Side-chain changes in a minibinder against a YhcH/YjgK/YiaL family protein

The surface covered by the binder ran along an exposed β-strand of the target and extended over the neighbouring N-terminal segment and nearby loops. The target was a YhcH/YjgK/YiaL family protein, or possibly one domain of it, from an unclassified member of candidate division NC10. All structures and effects on binding were computed estimates, and none was measured.

Target sequence: MICGRVDGWRCIEGIEGLEAGFEFLEKADPATLPLGKHEIQDDAVFALAMKASSKTTDEARFESHRDYIDIQCLLSGEEMIGVAPTGQLQGATTYDAAKDLVFYATPERYHELAIPPGHFAVFFPWEGHMPMCHSGGPHELHKVVIKVRVDHWKSHRTR

Starting 65-residue binder: MPRIKLILDPGYEEVPDVDLDDFEPLPPDALPFKFKGEPYYIVNARSRSTGKRYYALFDPEDYLR

A model of the two together, with the target as the first chain:
Amino acid sequence: MICGRVDGWRCIEGIEGLEAGFEFLEKADPATLPLGKHEIQDDAVFALAMKASSKTTDEARFESHRDYIDIQCLLSGEEMIGVAPTGQLQGATTYDAAKDLVFYATPERYHELAIPPGHFAVFFPWEGHMPMCHSGGPHELHKVVIKVRVDHWKSHRTR
Amino acid sequence: MPRIKLILDPGYEEVPDVDLDDFEPLPPDALPFKFKGEPYYIVNARSRSTGKRYYALFDPEDYLR
């Protein structure tokens, strides 16, 4: 998991191969960005802009992705994301190839990452995450999730 | 500069008995992070001696700008 401020992304080590996603985030204006899908490089790199209510940890689910890396960015609200490596998670569902999703049973112990507006967290396929949880209580969330396909990331990280 | 309180490996397990000066916090910002029920700030870090990536946790009260 890599995290930080969007406006400082160029200084972050470990984001090699993710630059197209961060360039999109840097230019995104929360006031004008349409909700829904934005293609950045066809299906290799795209953004999902969304608004939703946060949920309790009882309502939320741990998840992972196989084909895509997430860059999760909060534009407004307050969000907690539960964090645990997939190797420590139990009860994996059958992989949903159409949605690129595996869900997991919530473990008794997991870590809590607070995401302020203007901040991001990167989740690789081996990193289980439980997004959109209440951070100190219910919030209305406006967020962007960048999806970077693993083969795009690999081909661009060696430059 | 805030002092590193503890080091986590990529699996979020505490690495005991390390020389905390071997770890370079990576910019730009730390985020609030609750580890085993206790509040910290987390940042990516690199071991100076091996070049491997870790997480550095800072005590919130010691994290000053």

In the starting model, the binder's third strand, residues 31–35, paired with the target strand through backbone hydrogen bonds to target E112 and A114. A script chose the changes, all in the binder, and each design was compared with its parent, the best design up to that point.

Design 1. Y12V, L31Q and K34Y were introduced. Y12 had rested against target M1, V83, P85 and H111, L31 against target C3, L113, P116 and H119, and K34 had paired with target E112. Here the changes were predicted to lower binding. No reliable pose emerged. Shrinking one hydrophobic anchor and making another polar may have cost packing at both sites.

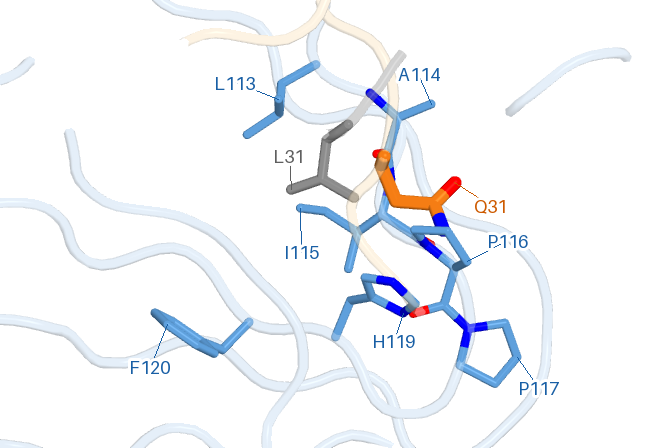
L31Q, laid onto the parent's pose, is shown near target L113, P116 and H119, with the old side chain gray, the new one orange and target residues blue. The close-ups each come from a single predicted structure, whose polar contacts are dashed; the text goes by what most predictions agree on, which may be fewer bonds.

Design 2. P27R, F33N and N44F replaced a proline grazing target C11 and I12, a ring lying on target H111 and L113, and an amide hydrogen-bonded to the target M1 backbone. The combination was likely a setback for predicted binding. The binder could not be placed with confidence. Asparagine offers little of the original ring's nonpolar surface, and phenylalanine has no hydrogen-bonding side chain, so either loss could have contributed.

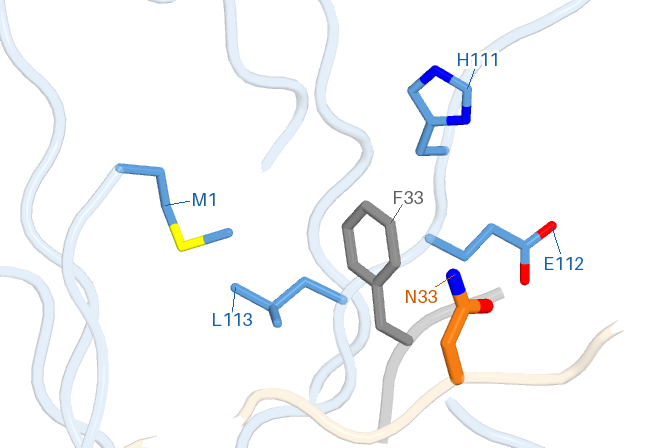
F33N, laid onto the parent's pose, is shown near target H111, E112 and L113.

Design 3. L31W, K34N and Y55W altered the leucine beside target C3 and L113, the lysine paired with target E112, and a tyrosine hydrogen-bonded to target E127 and the M1 backbone. Relative to the parent, the variant reduced predicted binding. Its position was uncertain. Tryptophan may have fitted the leucine's site poorly, and it lacks the tyrosine hydroxyl.

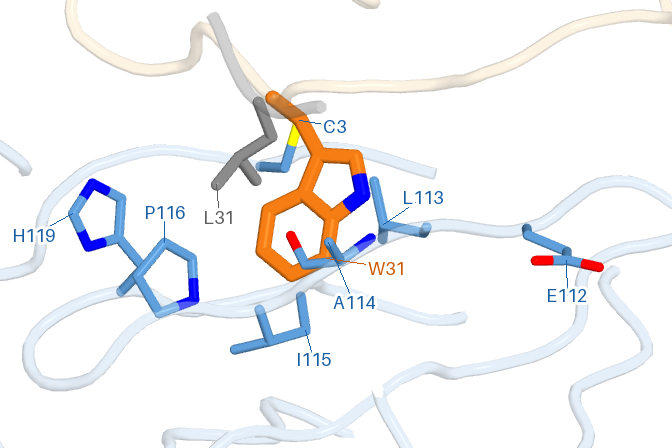
L31W, laid onto the parent's pose, is shown near target C3, L113, P116 and H119.

Design 4. Y12D, L26K and F33M were combined. Y12 had covered target V83 and P85, L26 had touched target E13, and F33 had covered target H111 and L113. With these changes in place, the modelled binder plausibly bound worse. No dependable arrangement was found. Two aromatic rings had gone, and a charged aspartate would be expected to suit the valine and proline surface poorly.

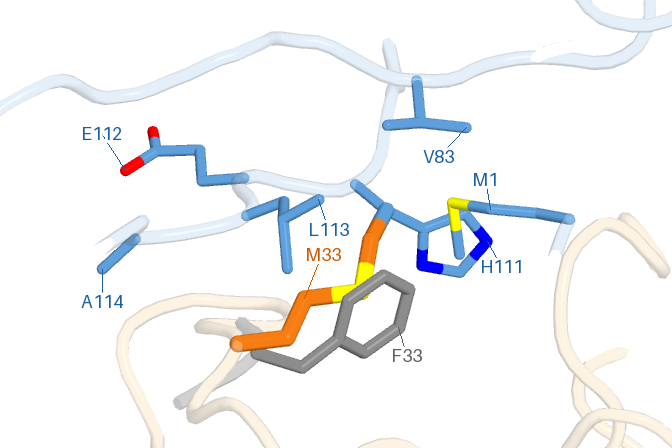
F33M is shown near target V83, H111 and L113.

Design 5. P27Y, L31F and K34V affected light contacts with target C11 and I12, packing around target L113, and pairing with target E112, respectively. The calculation suggested poorer binding and gave no trustworthy pose. Phenylalanine is hydrophobic and valine favors strands, so shape may have mattered beyond those properties, although the three effects could not be separated.

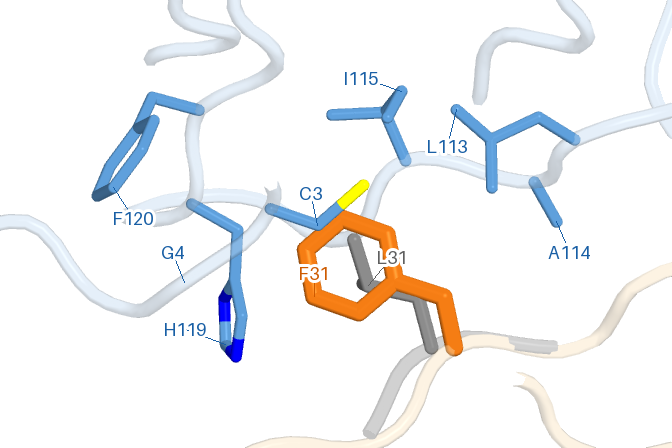
L31F is shown near target C3, L113 and H119.

Design 6. E13M and F35L replaced the binder's glutamate hydrogen-bonded to target Q88 and its ring against target H111. The variant's predicted engagement with the target faded. The complex was not confidently modelled. Methionine could not reproduce the polar contact, and leucine may have covered the histidine less well than a flat ring.

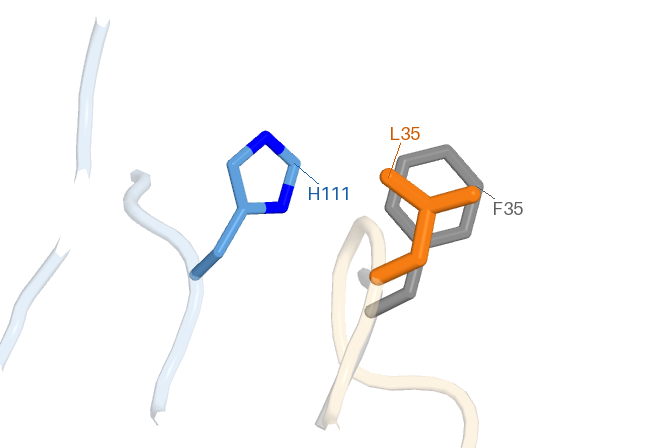
F35L is shown near target H111.

Design 7. L26I, P27T and K36N were introduced. L26 had leaned on target E13, while P27 had only brushed target C11 and I12, and K36 target H111. Here the changes were predicted to raise binding greatly, and this design became the parent. I26 made only light contacts, but T27 settled against target I12 and N36 formed a backbone hydrogen bond with target H111. Binder P10 also reached target W126 and F33 reached target E112, while binder D9 came close to the like-charged target E127. Closer attachment at both ends of the pairing strand may explain the gain, though no change was isolated.

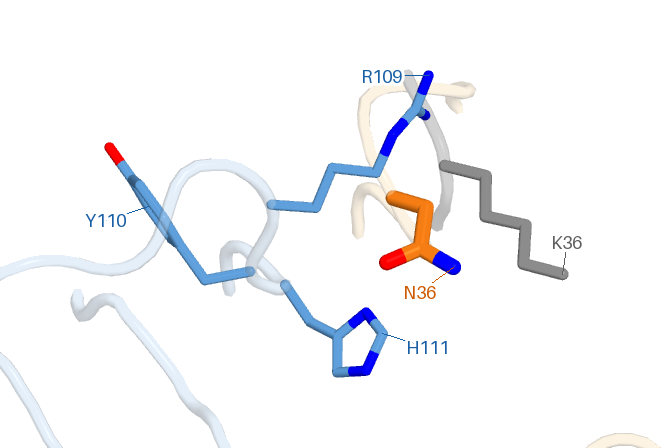
K36N is shown near target R109, Y110 and H111.

Design 8. P32G and R46N replaced the proline that paired with and rested on target A114 and the arginine that formed a salt bridge with target E13. The pair was likely a major setback for predicted binding. No convincing pose remained. Flexible glycine may have loosened the strand, while neutral asparagine could not maintain the salt bridge.

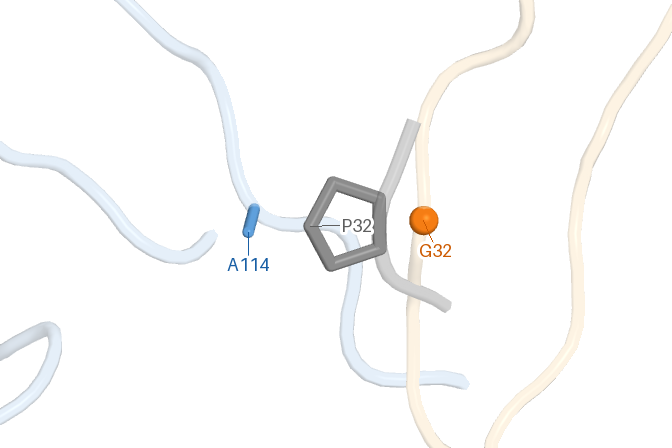
P32G is shown near target A114.

Design 9. P10G, D29Q and F33A were combined. P10 had touched target W126, D29 had formed a salt bridge with target R5, and F33 had lain across target H111, E112 and L113. The variant sharply reduced predicted binding relative to the parent. Its placement was unreliable. Losing a charge pair along with two packing side chains was a plausible cause.

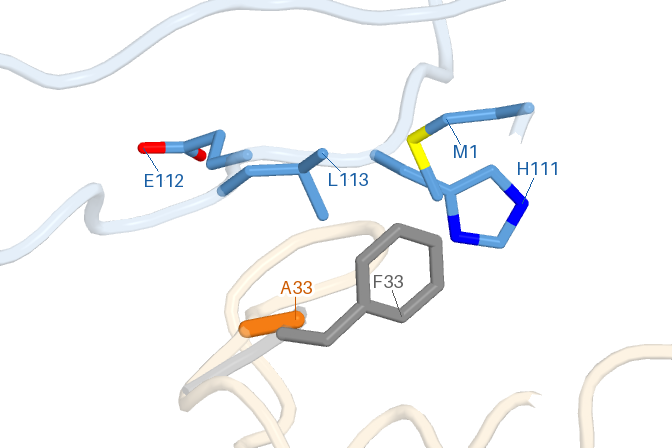
F33A is shown near target H111, E112 and L113.

Design 10. M1R, F35H and N36P altered the binder's first residue, which had no persistent target contact, and two residues that met target H111 through packing and a backbone hydrogen bond. With these in place, the modelled binder plausibly bound far worse. No firm pose was obtained. Proline lacks a backbone NH and may have distorted the strand's end, while histidine made the adjacent ring smaller and more polar.

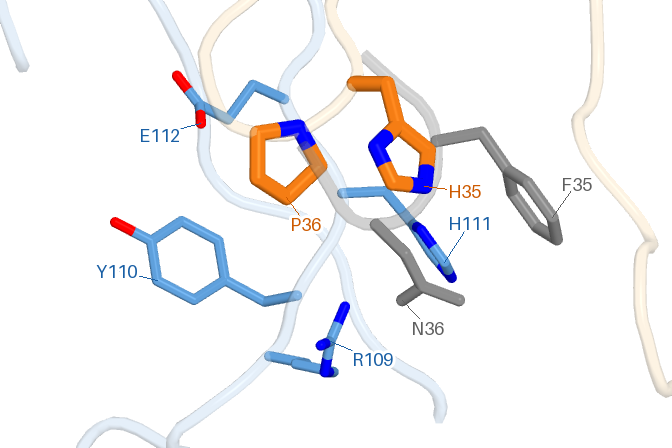
N36P and F35H, laid onto the parent's pose, are shown near target R109, Y110 and H111.

Design 11. D29L, L31F and F33Y replaced the salt-bridge partner of target R5 and two side chains that met target L113. The calculation suggested much poorer binding and left the binder's position unresolved. Leucine could not pair with the arginine's charge, and enlarging two neighbouring side chains on one face of the strand may have crowded the interface.

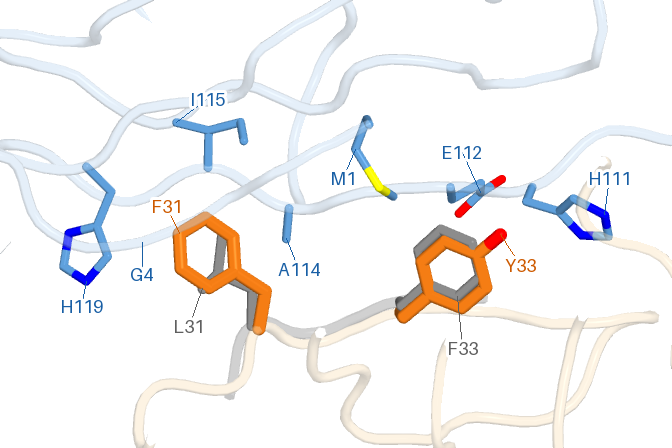
L31F and F33Y are shown near target H111, A114, I115 and H119.

Design 12. E13R and I42A were introduced. In the parent, binder E13 only grazed target Q88, and I42 only grazed target M1, C3 and L113. The variant's predicted engagement faded markedly. Neither new residue held a lasting target contact, although binder I26 moved against target E13. These small differences did not explain so large a loss.

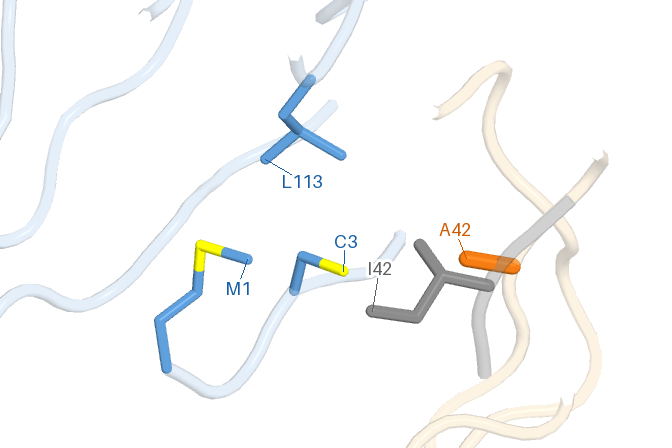
I42A is shown near target M1, C3 and L113.

Design 13. E13M, D29E and R53Q changed the binder residues that brushed target Q88, paired with target R5, and formed a salt bridge and hydrogen bond with target E13, respectively. Here the changes were predicted to lower binding. Binder M13 lay against target P85 and H111, E29 kept the salt bridge and added a hydrogen bond to target H119, and Q53 barely reached target E13 and G14. Binder Y12 gained a backbone hydrogen bond with target Q88 but left V83, and P10 left target W126. Disturbed packing in that binder loop may have outweighed the new contacts.

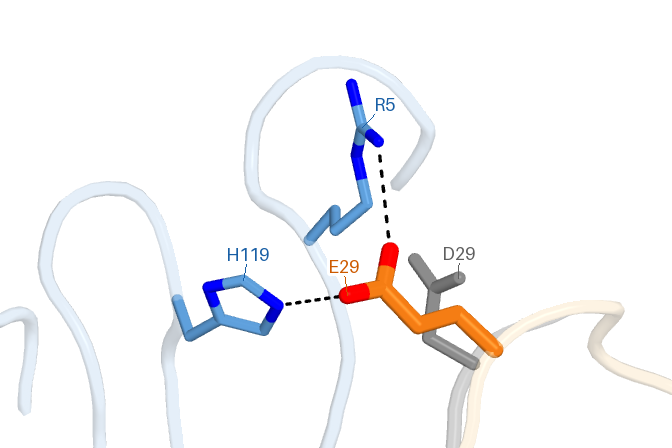
D29E is shown near target R5 and H119.

Design 14. G11D and R53L replaced a glycine lightly touching target P85 and Q88 and the arginine bridged to target E13. The pair was likely an improvement in predicted binding, and both changes were carried forward. D11 kept the light contacts, and L53 merely skimmed target G14. Binder I26 now rested on target E13 and F33 on target M1, and D9 no longer sat near target E127. The R53 salt bridge thus seemed dispensable. Relief of repulsion may have helped, but it had also occurred in design 13, so the cause remained unclear.

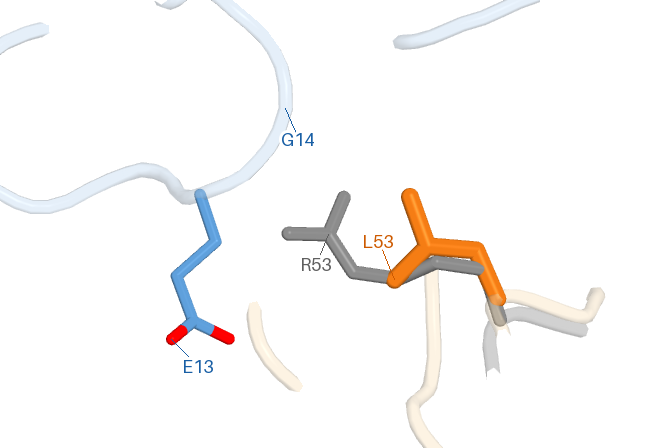
R53L is shown near target E13 and G14.

Design 15. F35T, N36Q and R46K altered both contacts with target H111 at the strand's end and the remaining salt bridge to target E13. Relative to the parent, the variant greatly reduced predicted binding. No credible pose was found. Two changes were chemically conservative, which made loss of the ring at position 35 a reasonable suspect, though side-chain geometry at 36 or 46 could also have mattered.

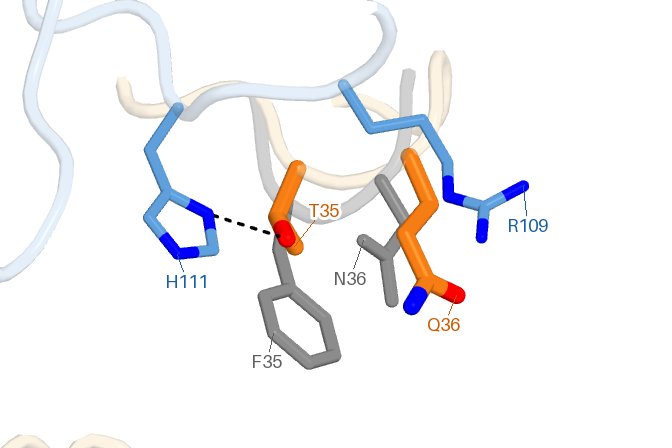
N36Q and F35T are shown near target R109 and H111.

Design 16. P32K and N44L were combined. P32 had paired with and rested on target A114, while N44 had hydrogen-bonded to the backbone of target M1 and C3 and touched I2. With these in place, the modelled binder plausibly bound much worse. K32 kept the backbone bond but not the packing, L44 only brushed target I2 and E13, and binder Y12 lost target M1. Leucine probably left target backbone groups without their polar partner.

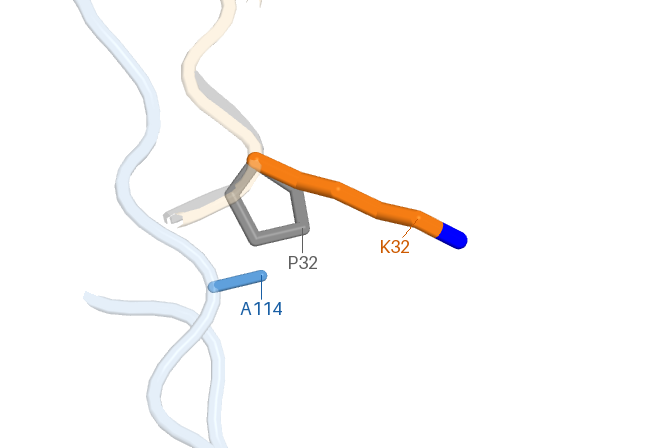
P32K is shown near target A114.

Design 17. D9S, P32K and F35Y replaced an aspartate with no regular target contact, the proline at target A114 and the ring against target H111. The calculation suggested better binding, and this design became the parent. S9 stayed clear of the target, K32 retained the backbone bond and Y35 still covered target H111. Binder F33 gained target V83, while it and Y12 lost target M1. The contacts did not clearly explain the gain, but tolerance of P32K here pointed to N44L as the likelier liability in design 16.

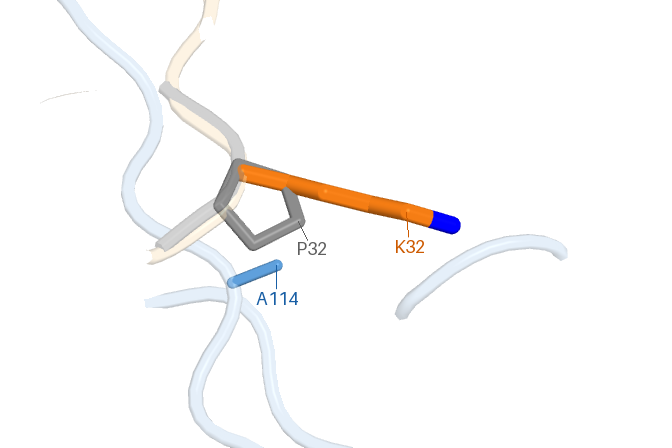
P32K is shown near target A114.

Design 18. K32P, N36E and N44L changed the residues hydrogen-bonded to target A114, to H111, and to M1 and C3, respectively. The variant's predicted engagement faded substantially. P32 regained packing against target A114 and E36 kept its backbone bond, but L44 touched target I2 without the two hydrogen bonds. Binder I42 reached target M1 and Y55 bonded to target E127, while L31 lost target I115 and F33 lost target V83. The missing bonds at position 44 again seemed a likely cause, although N36E could have contributed.

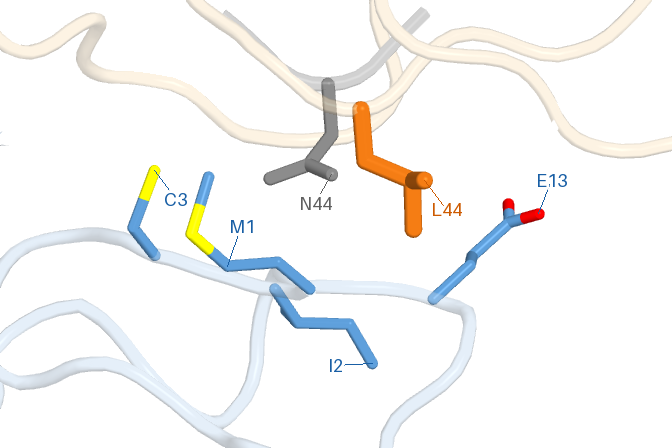
N44L is shown near target M1, I2 and C3.

Design 17 was the best overall, with a confidently modelled interface and far better predicted binding than the start. It carried D9S, G11D, L26I, P27T, P32K, F35Y, K36N and R53L.

Final sequence: MPRIKLILSPDYEEVPDVDLDDFEPITPDALKFKYNGEPYYIVNARSRSTGKLYYALFDPEDYLR

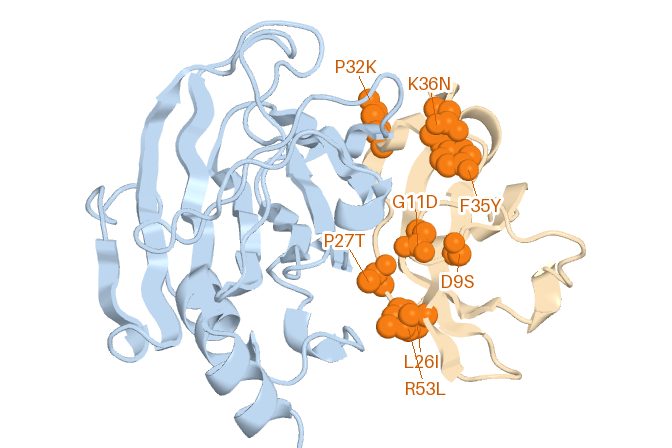
The whole final complex is shown with the target pale blue, the binder pale orange and side chains that differ from the start as orange spheres.

The predictions favored a binder strand paired with target E112 and A114 through positions 34 and 32, with either proline or lysine accepted at 32. Its packing face carried leucine at 31 against target C3, L113 and P116, phenylalanine at 33 across target V83, H111 and L113, and phenylalanine or tyrosine at 35 against target H111. At the flanks, the favored designs had Y12 over target V83 and P85, T27 against target I12, and N36 at target H111.

The favored polar contacts were an acid at binder position 29 for target R5, arginine at 46 for target E13, and N44 and Y55 for the target's N-terminal backbone. The predictions argued against hydrophobic replacements at 44, bulkier or polar ones at 31, loss of the rings at 12, 33 and 35, and glycine or proline at 32 and 36, respectively. Because every design combined changes, these preferences remained inferences.